# Redesigning a minibinder against a phage terminase small subunit

The target is the terminase small subunit from an unclassified member of the Caudoviricetes.

Target sequence: MINHYARATPNTRQGKLIEKAMEQAVKETAIKHGNYRDRLQAIELLFFEGYSVPKVSMILSFSERTIQRWKIDFVNSVGKNAGF

Starting binder: MARRRRRRRRFNLESYLALRLQILADQIRLIRAARGRERRELREEFREFFRSSLRILRRLRRRSRSDEDDRRLLREFQRDLARVRREYRREFE

Backbone model:
């Protein structure tokens, strides 16, 4: 009777860290930026709906450079919170 | 026809690395379209984000020694970073 414990299919440790880091990055965005509502709206469109930067720029009426900066800020926040 | 994408919450290592590569590609596109001070600022942002991506690659390699799937993703990420760097250098240096 050796391997009932080996049959689990756990999430990888890095995957669990990234999920938690994302939740934390959302909270940090809300705290750090006065325009957090617009940033969080962009994050939803970029990462959960899968729209491109040009498309999000058009939907929200912000420049592509602005949307790209918000994307960068969020992705960096996720990385820091995941311990990268 | 109404389309609703009920998604999941699968924000995993593979997706995160892909997002970093997508950002680098978009940065090249934005640099290409910019001039003057804006172009110089965008080039500096690219260099900073690229260095950050290399630091992340190094840290993840140390943590992922026992995970073959993660090591494969990191080899692919390294290859793709090198390709993006070559494109950047060819066009802007």
């Amino acid at each position: 009777m050796i391997n009932h414990y080996a049959r689990a299919t756990p999430n990888t440790r890095q995957g669990k860290l990234i999920e938690k880091a994302m939740e934390q990055a959302v909270k940090e965005t809300a705290i750090k930026h006065g325009n957090y509502r617009d940033r969080l709206q962009a994050i939803e469109l970029l990462f959960f709906e899968g729209y491109s930067v040009p498309k999000v720029s058009m939907i929200l009426s912000f420049s592509e450079r602005t949307i790209q900066r918000w994307k960068i800020d969020f992705v960096n926040s996720v990385g820091k919170n995941a311990g990268f | 026809m109404a389309r609703r994408r009920r998604r999941r919450r699968r924000f995993n290592l593979e997706s995160y690395l892909a997002l970093r590569l997508q950002i680098l590609a978009d940065q090249i596109r934005l640099i290409r379209a910019a001039r003057g001070r804006e172009r110089r600022e965008l080039r500096e942002e690219f260099r900073e984000f690229f260095r950050s991506s290399l630091r992340i690659l190094r840290r993840l390699r140390r943590r992922s020694r026992s995970d073959e799937d993660d090591r494969r993703l990191l080899r692919e990420f390294q290859r793709d970073l090198a390709r993006v760097r070559r494109e950047y250098r060819r066009e802007f240096e």

Every structure here is a computed model, and the effect of each sequence change is inferred from how a structure prediction model rates the interface, not from any measurement.

## 1. Glu45Arg and Phe49Thr

Together, Glu45Arg and Phe49Thr are predicted to destabilize the complex strongly. Both positions lie on the binder's helix 3. Glu45 forms a salt bridge with the target's Arg65, and Phe49 packs against the target's Ile72 and Asn76; neither replacement keeps a steady contact. Probably arginine is repelled by Arg65 and threonine is too small to fill in for phenylalanine, though the pair cannot be separated. The starting design remains the running best.

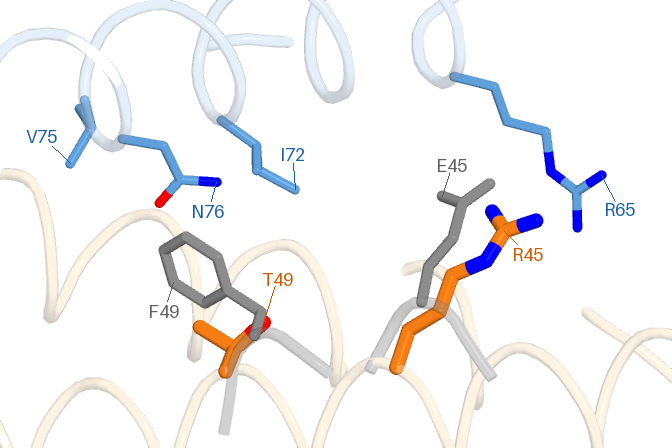
Close-up of Glu45Arg and Phe49Thr, with the old side chains in gray, the new ones in orange and the target's Arg65, Ile72, Val75 and Asn76 in blue. Dashes in these pictures mark polar contacts in a single prediction; the text follows the consensus of the predictions, so the two can differ.

## 2. Arg7Leu and Leu13Phe

The substitutions Arg7Leu, in a loop, and Leu13Phe, on helix 2, leave the prediction essentially unchanged. Arg7 has no steady contact, while Leu7 rests on the target's Met22. At position 13, leucine touches the target's Ile18, and phenylalanine reaches Gln14 as well. One greasy side chain replacing another at position 13 plausibly changes little. The running best stays as it is.

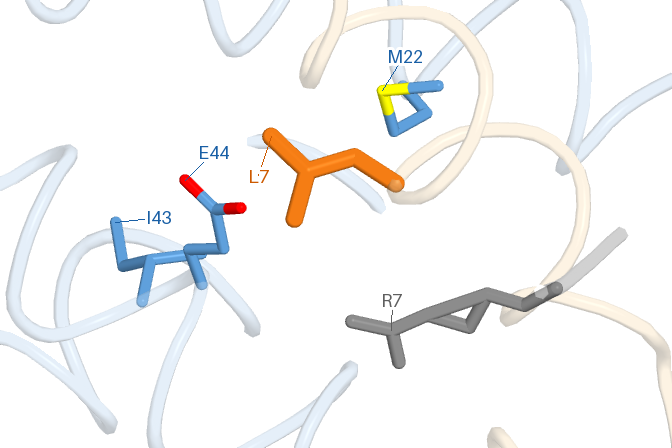
Close-up of Arg7Leu, with the target's Met22, Ile43 and Glu44.

## 3. Leu13Asn and Gln27Met

Leu13Asn and Gln27Met, both on helix 2, come out behind in the prediction. Asn13 leaves the target's Ile18 for Phe84, while Met27 packs on Ile72, which Gln27 only grazes. The binder also shifts, and its Phe11 loses Ile18 and Met22. A polar asparagine is probably a poor substitute for leucine beside Ile18, but the shift blurs the cause. Neither change is kept.

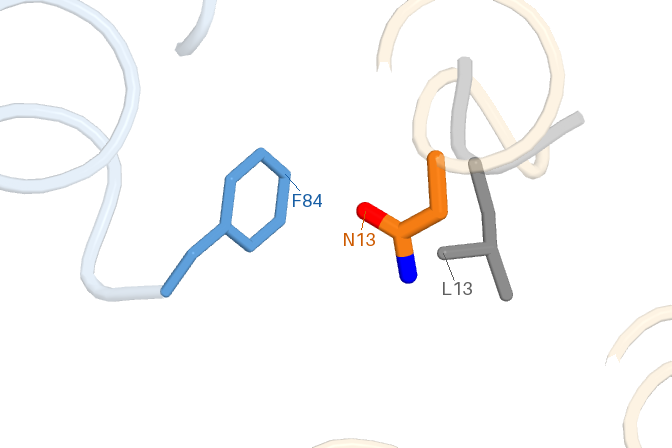
Close-up of Leu13Asn, with the target's Phe84.

## 4. Arg8Lys and Ile23Lys

Arg8Lys, in the loop, and Ile23Lys, on helix 2, are together computed to be highly unfavorable. Arg8 has only a marginal contact with the target's Phe48. Ile23 is more deeply engaged: it packs on the target's Lys71, Ile72 and Val75, and its backbone hydrogen-bonds to Gln68. The new model is too uncertain for its contacts to be read. A charged lysine likely suits the neighborhood of Ile72, Val75 and the like-charged Lys71 badly. The running best is unchanged.

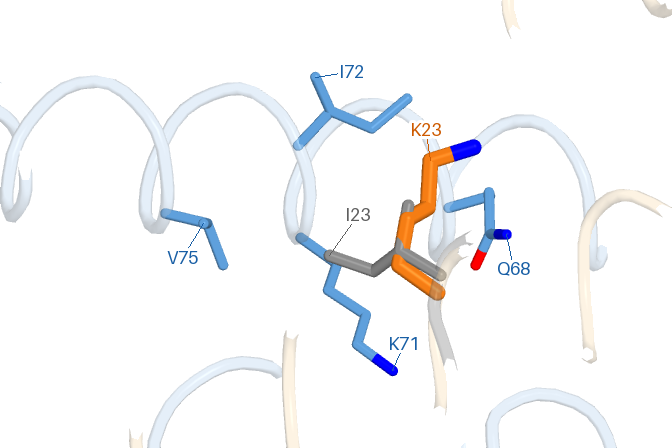
Close-up of Ile23Lys, with the target's Gln68, Lys71, Ile72 and Val75.

## 5. Leu13Phe and Arg63Trp

With Leu13Phe on helix 2 and Arg63Trp on helix 3, the prediction barely moves. Phe13 now touches the target's Gln14 instead of Ile18. Arg63 gives up its side-chain hydrogen bonds to the backbone of the target's Ala82 and Gly83, and Trp63 packs on Leu17 and Phe84 instead. Aromatic packing may make up for the lost polar contacts. The starting design is still the one to beat.

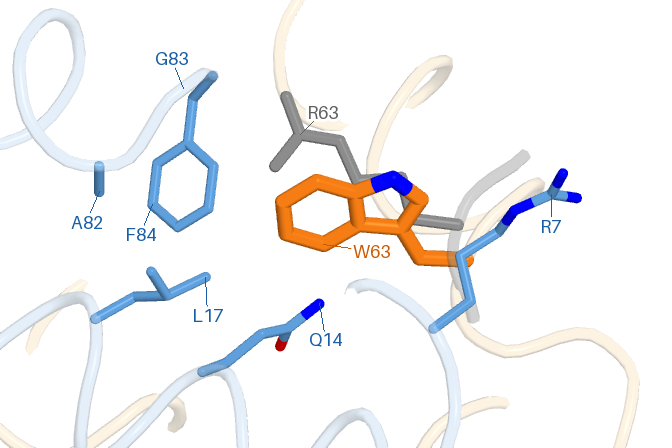
Close-up of Arg63Trp, with the target's Arg7, Gln14, Leu17, Ala82, Gly83 and Phe84.

## 6. Tyr16Phe and Ile23Phe

Tyr16Phe and Ile23Phe, both on helix 2, fall far behind the running best in the prediction. Tyr16 packs on the target's Val75, Val78, Gly79 and Phe84, and its side chain hydrogen-bonds to the backbone of Val75. Ile23 has the contacts described in round 4. Neither phenylalanine is placed reliably. Phenylalanine lacks tyrosine's hydroxyl and is bulkier than isoleucine, so either change could be to blame. Both are dropped.

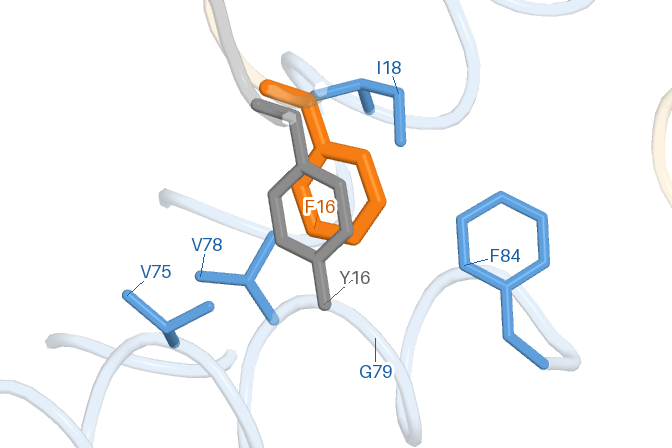
Close-up of Tyr16Phe, with the target's Ile18, Val75, Val78, Gly79 and Phe84.

## 7. Gln27Asp and Asp70Glu

Gln27Asp, on helix 2, and Asp70Glu, on helix 4, come out ahead in the prediction. Gln27 only brushes the target, whereas Asp27 hydrogen-bonds to its Gln68. Asp70 scarcely meets the target's Gln14; Glu70 packs on Thr12 and Gln14 and hydrogen-bonds to Thr12 and to the backbone of Arg13 and Gln14. Glutamate's extra length probably helps it reach, although the binder's Glu38 loses its salt bridge with Arg65. Both substitutions are carried forward in the new running best.

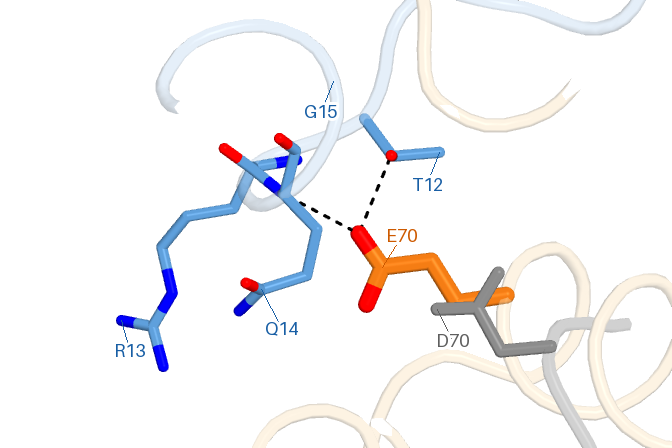
Close-up of Asp70Glu, with the target's Thr12, Arg13, Gln14 and Gly15.

## 8. Glu14Tyr and Tyr16Val

On helix 2, Glu14Tyr and Tyr16Val are together predicted to destabilize the complex severely. Tyr14 gains packing on the target's Tyr5 and Thr9. Tyr16, which holds Ile18, Val75, Val78 and Phe84 and hydrogen-bonds to the backbone of Val75, becomes a valine that only skims Phe84. Valine is probably too small, and it has no hydroxyl. The running best from round 7 stands.

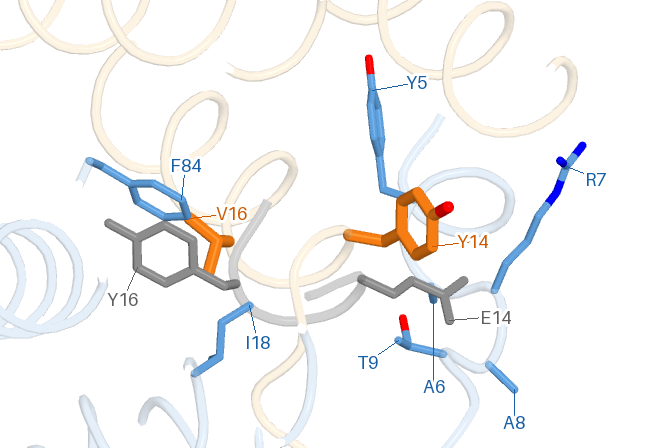
Close-up of Glu14Tyr and Tyr16Val, with the target's Tyr5, Ala6, Arg7, Ala8, Thr9, Ile18 and Phe84.

## 9. Phe11Asn and Asn12Ser

The neighboring substitutions Phe11Asn, in the loop, and Asn12Ser, at the start of helix 2, are computed to be favorable. Phe11 packs on the target's Ile18, Met22 and Val78; Asn11 instead meets the target's own Asn11 and hydrogen-bonds to Thr12. Ser12 packs on Gly15, Ile18 and Glu19, hydrogen-bonds to Glu19, and uses its backbone to bond to Asn11. Small polar side chains seem to suit this polar stretch, despite the lost greasy packing. Both join the running best, but their separate shares are unknown.

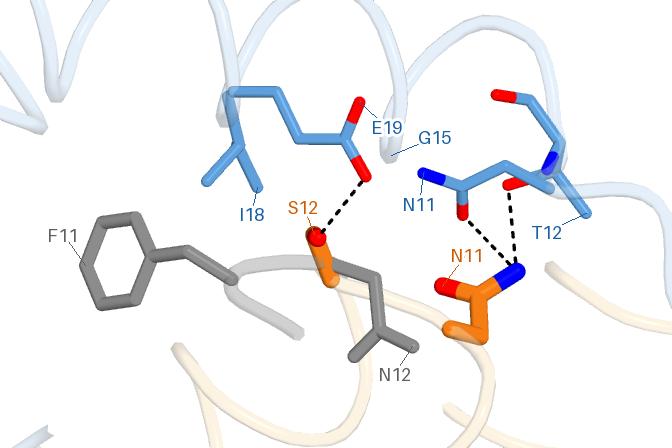
Close-up of Phe11Asn and Asn12Ser, with the target's Asn11, Thr12, Gly15, Ile18 and Glu19.

## 10. Leu19Phe and Ile56Pro

Leu19Phe, on helix 2, and Ile56Pro, on helix 3, make next to no difference in the prediction. Phe19 extends leucine's contact with the target's Phe47 to Leu46 and Lys71, and Pro56 still packs on Phe84, as isoleucine does. Elsewhere, Ser12 loses its hydrogen bonds to the target's Asn11 and Glu19. Gains and losses may simply cancel. The running best is retained.

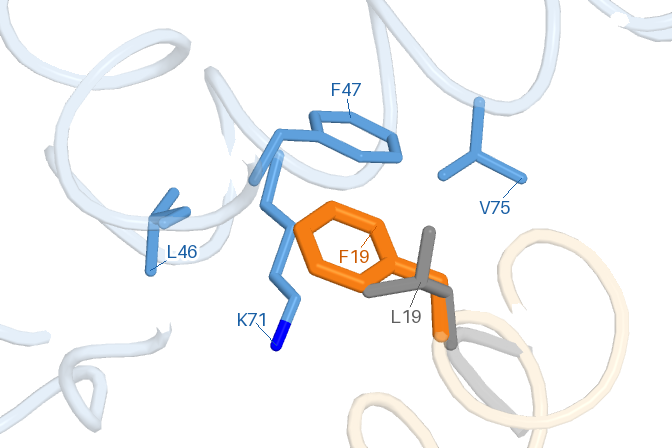
Close-up of Leu19Phe, with the target's Leu46, Phe47, Lys71 and Val75.

## 11. Glu45Asp and Leu60Asn

Glu45Asp and Leu60Asn, both on helix 3, are predicted to destabilize the complex. Asp45 keeps the salt bridge with the target's Arg65 and adds one with Arg69, but drops Ile72. Leu60 packs on Gln14 and Phe84, whereas Asn60 only hydrogen-bonds to the backbone of Phe84. Less greasy contact is a plausible cause, though the binder also shifts and Asn11 loses Thr12. Neither substitution is adopted.

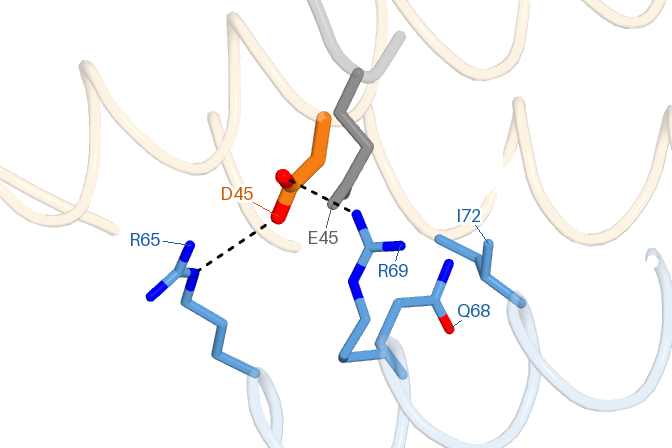
Close-up of Glu45Asp, with the target's Arg65, Gln68, Arg69 and Ile72.

## 12. Asn11Gln and Leu42Trp

For Asn11Gln, in the loop, and Leu42Trp, on helix 3, the computed result is strongly unfavorable. Gln11 trades the target's Asn11 and Thr12 for packing on Leu17, while Trp42 keeps Arg65 and adds Gln68. The pose shifts, and Ser12 loses its bonds to the target's Asn11 and Glu19. Glutamine's extra length may fit the loop's surroundings poorly; the contacts at position 42 explain nothing of the loss. The running best holds.

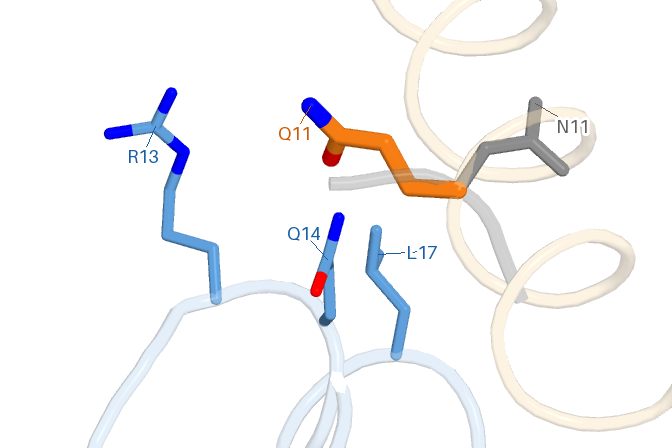
Close-up of Asn11Gln, with the target's Arg13, Gln14 and Leu17.

## 13. Leu13His and Ile56Trp

Leu13His, on helix 2, and Ile56Trp, on helix 3, come out far behind in the prediction. Locally both seem to gain: His13 packs on the target's Gln14, Ile18 and Phe84 and hydrogen-bonds to Gln14, and Trp56 adds Gly79 to Phe84. However, Asn11 loses its bond to Thr12, and Ser12 loses those to Asn11 and Glu19. The contacts do not fully account for so large a drop. The running best is untouched.

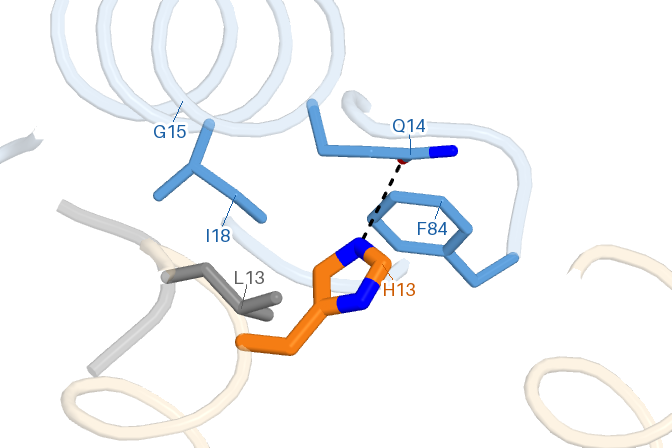
Close-up of Leu13His, with the target's Gln14, Gly15, Ile18 and Phe84.

## 14. Phe49Leu and Glu70Ala

Phe49Leu, on helix 3, and Glu70Ala, on helix 4, are together predicted to weaken the complex greatly. Leu49 still packs on the target's Ile72 but no longer on Val75. Ala70 keeps only packing on Thr12, losing every hydrogen bond that Glu70 makes to Thr12, Arg13 and Gln14. Alanine's side chain cannot make such bonds, a likely part of the cost. Glu70 and Phe49 both stay.

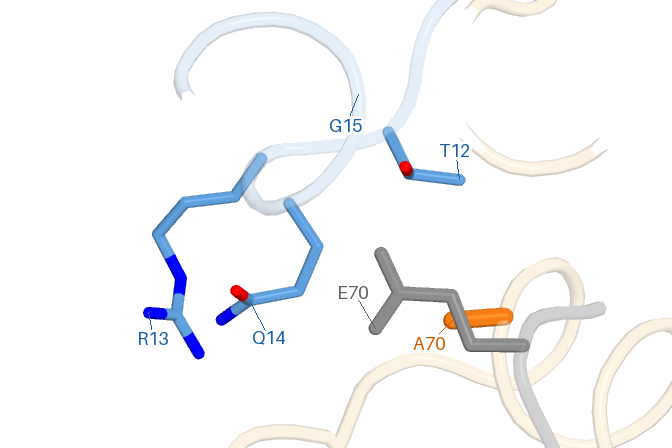
Close-up of Glu70Ala, with the target's Thr12, Arg13, Gln14 and Gly15.

## 15. Arg3Glu and Asn11Gln

Arg3Glu, on helix 1, and Asn11Gln, in the loop, come out behind in the prediction. Position 3 has no steady contact before or after. Gln11 packs on the target's Gln14, giving up Asn11 and Thr12, and as the pose shifts Ser12 exchanges its bonds to Asn11 and Glu19 for one to the backbone of Gln14. As in round 12, the longer side chain may be the problem. The running best keeps Asn11.

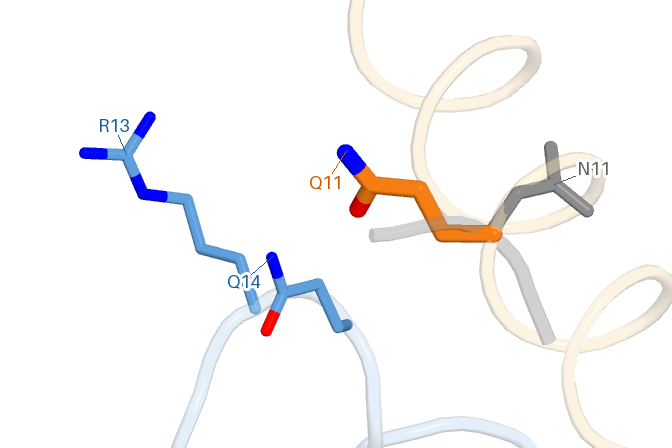
Close-up of Asn11Gln, with the target's Arg13 and Gln14.

## 16. Asn11Tyr and Ser12Gln

The adjacent substitutions Asn11Tyr and Ser12Gln are computed to be unfavorable. Tyr11 packs on the target's Leu17 and loses Asn11 and Thr12. Gln12 packs on Leu17 and Ile18 and hydrogen-bonds to the backbone of Leu17, but no longer reaches Glu19. The binder shifts, and Leu13 and Tyr16 both leave Ile18. Larger side chains probably crowd this junction. Asn11 and Ser12 remain.

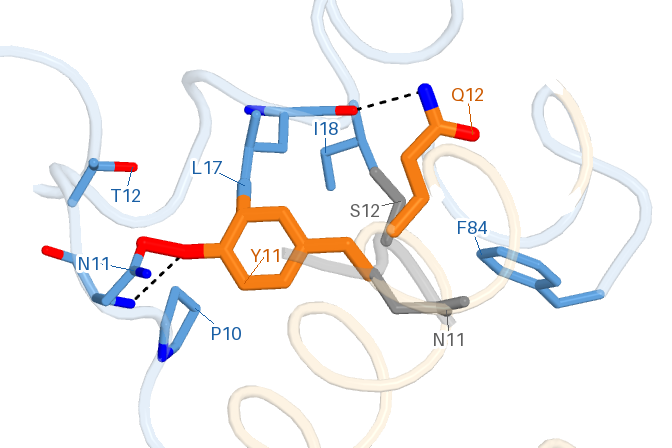
Close-up of Asn11Tyr and Ser12Gln, with the target's Pro10, Asn11, Thr12, Leu17, Ile18 and Phe84.

## 17. Glu45Trp and Ile56Phe

Glu45Trp and Ile56Phe, both on helix 3, score level with the running best in the prediction. Trp45 gives up the salt bridge with the target's Arg65 but packs on Arg65, Gln68 and Arg69; Phe56 keeps isoleucine's contact with Phe84. Broad aromatic packing may stand in for the lost charge pairing. With no gain predicted, neither is carried forward.

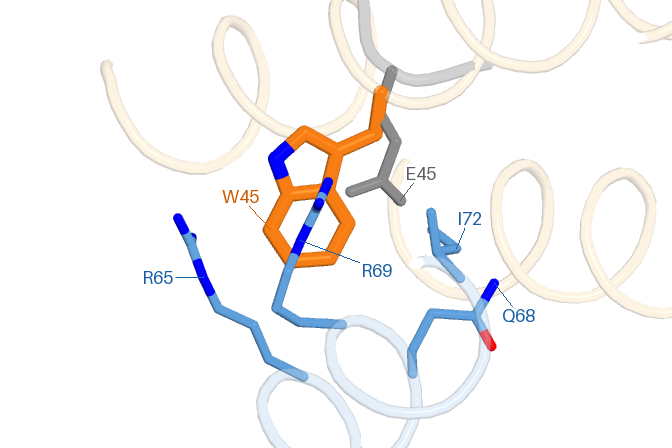
Close-up of Glu45Trp, with the target's Arg65, Gln68, Arg69 and Ile72.

## 18. Ser12His and Glu70Asn

Ser12His, on helix 2, and Glu70Asn, on helix 4, are predicted to destabilize the complex. His12 packs on the target's Tyr5, Ala8, Gly15 and Ile18 but loses the bonds to Asn11 and Glu19. Asn70 keeps a single hydrogen bond, to Gln14. Asparagine is shorter than glutamate, which may limit its reach, but the two effects cannot be split. The running best stays in place.

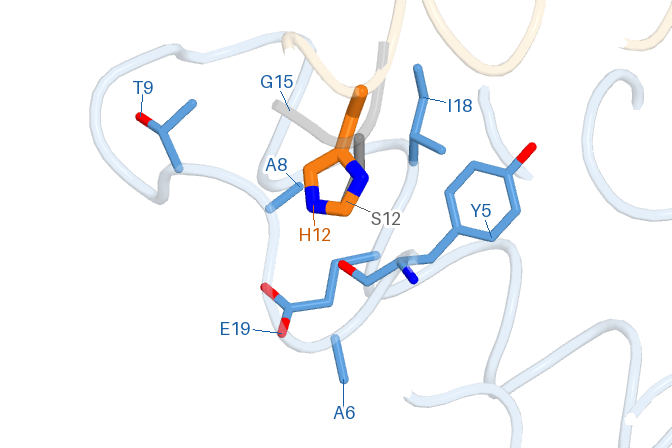
Close-up of Ser12His, with the target's Tyr5, Ala6, Ala8, Thr9, Gly15, Ile18 and Glu19.

## 19. Arg7Gly and Tyr16Ala

Arg7Gly, in the loop, and Tyr16Ala, on helix 2, are together computed to be severely unfavorable. Position 7 makes no steady contact either way. Ala16 touches only the target's Tyr5, abandoning Ile18, Val75, Val78 and Phe84 along with the hydrogen bond to the backbone of Val75. Alanine is probably far too small to fill tyrosine's place. The running best is not displaced.

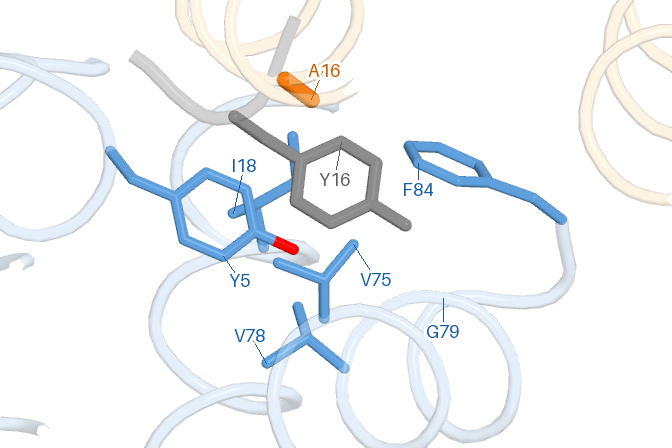
Close-up of Tyr16Ala, with the target's Tyr5, Ile18, Val75, Val78, Gly79 and Phe84.

## The overall best

The best design is the one from round 9, carrying Phe11Asn, Asn12Ser, Gln27Asp and Asp70Glu. It is predicted to be far better than the starting binder.

Final binder: MARRRRRRRRNSLESYLALRLQILADDIRLIRAARGRERRELREEFREFFRSSLRILRRLRRRSRSDEDERRLLREFQRDLARVRREYRREFE

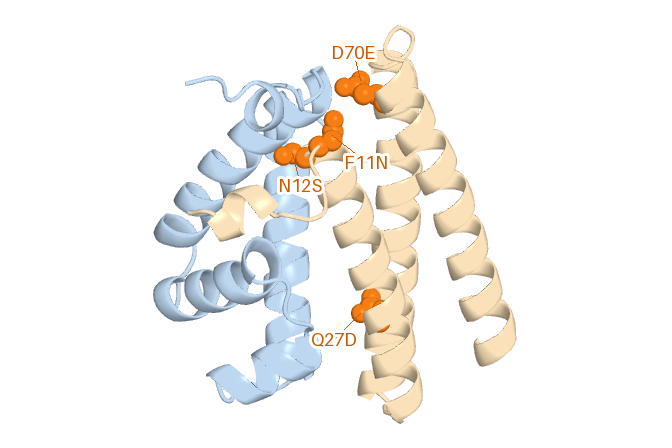
The whole final complex, with the target in pale blue, the binder in pale orange and the side chains that differ from the start as orange spheres.

## What this target wants from a binder

The predictions favor a greasy core on helix 2. Tyr16 sits against the target's Ile18, Val75, Val78 and Phe84, and every round replacing it, with phenylalanine, valine or alanine, does very badly, though always alongside another change. Ile23 likewise tolerates neither lysine nor phenylalanine in the pairs tested. Position 13 accepts leucine or phenylalanine; the rounds with asparagine or histidine fare worse.

Near the target's Asn11 to Glu19, the predictions favor compact polar residues: Asn11 and Ser12 on the binder, with larger replacements coming out behind. At position 70, glutamate looks best, its reach and hydrogen bonds unmatched by alanine or asparagine, although those rounds also changed other residues.

On helix 3, Phe49 is best left aromatic, since both rounds that shrink it lose heavily. Position 45, facing Arg65, takes glutamate or tryptophan, while arginine is best avoided. Position 56 tolerates proline or phenylalanine beside Phe84.

Above all, the predictions warn against putting charge into the greasy core, shrinking its large side chains, or crowding the small polar junction at positions 11 and 12.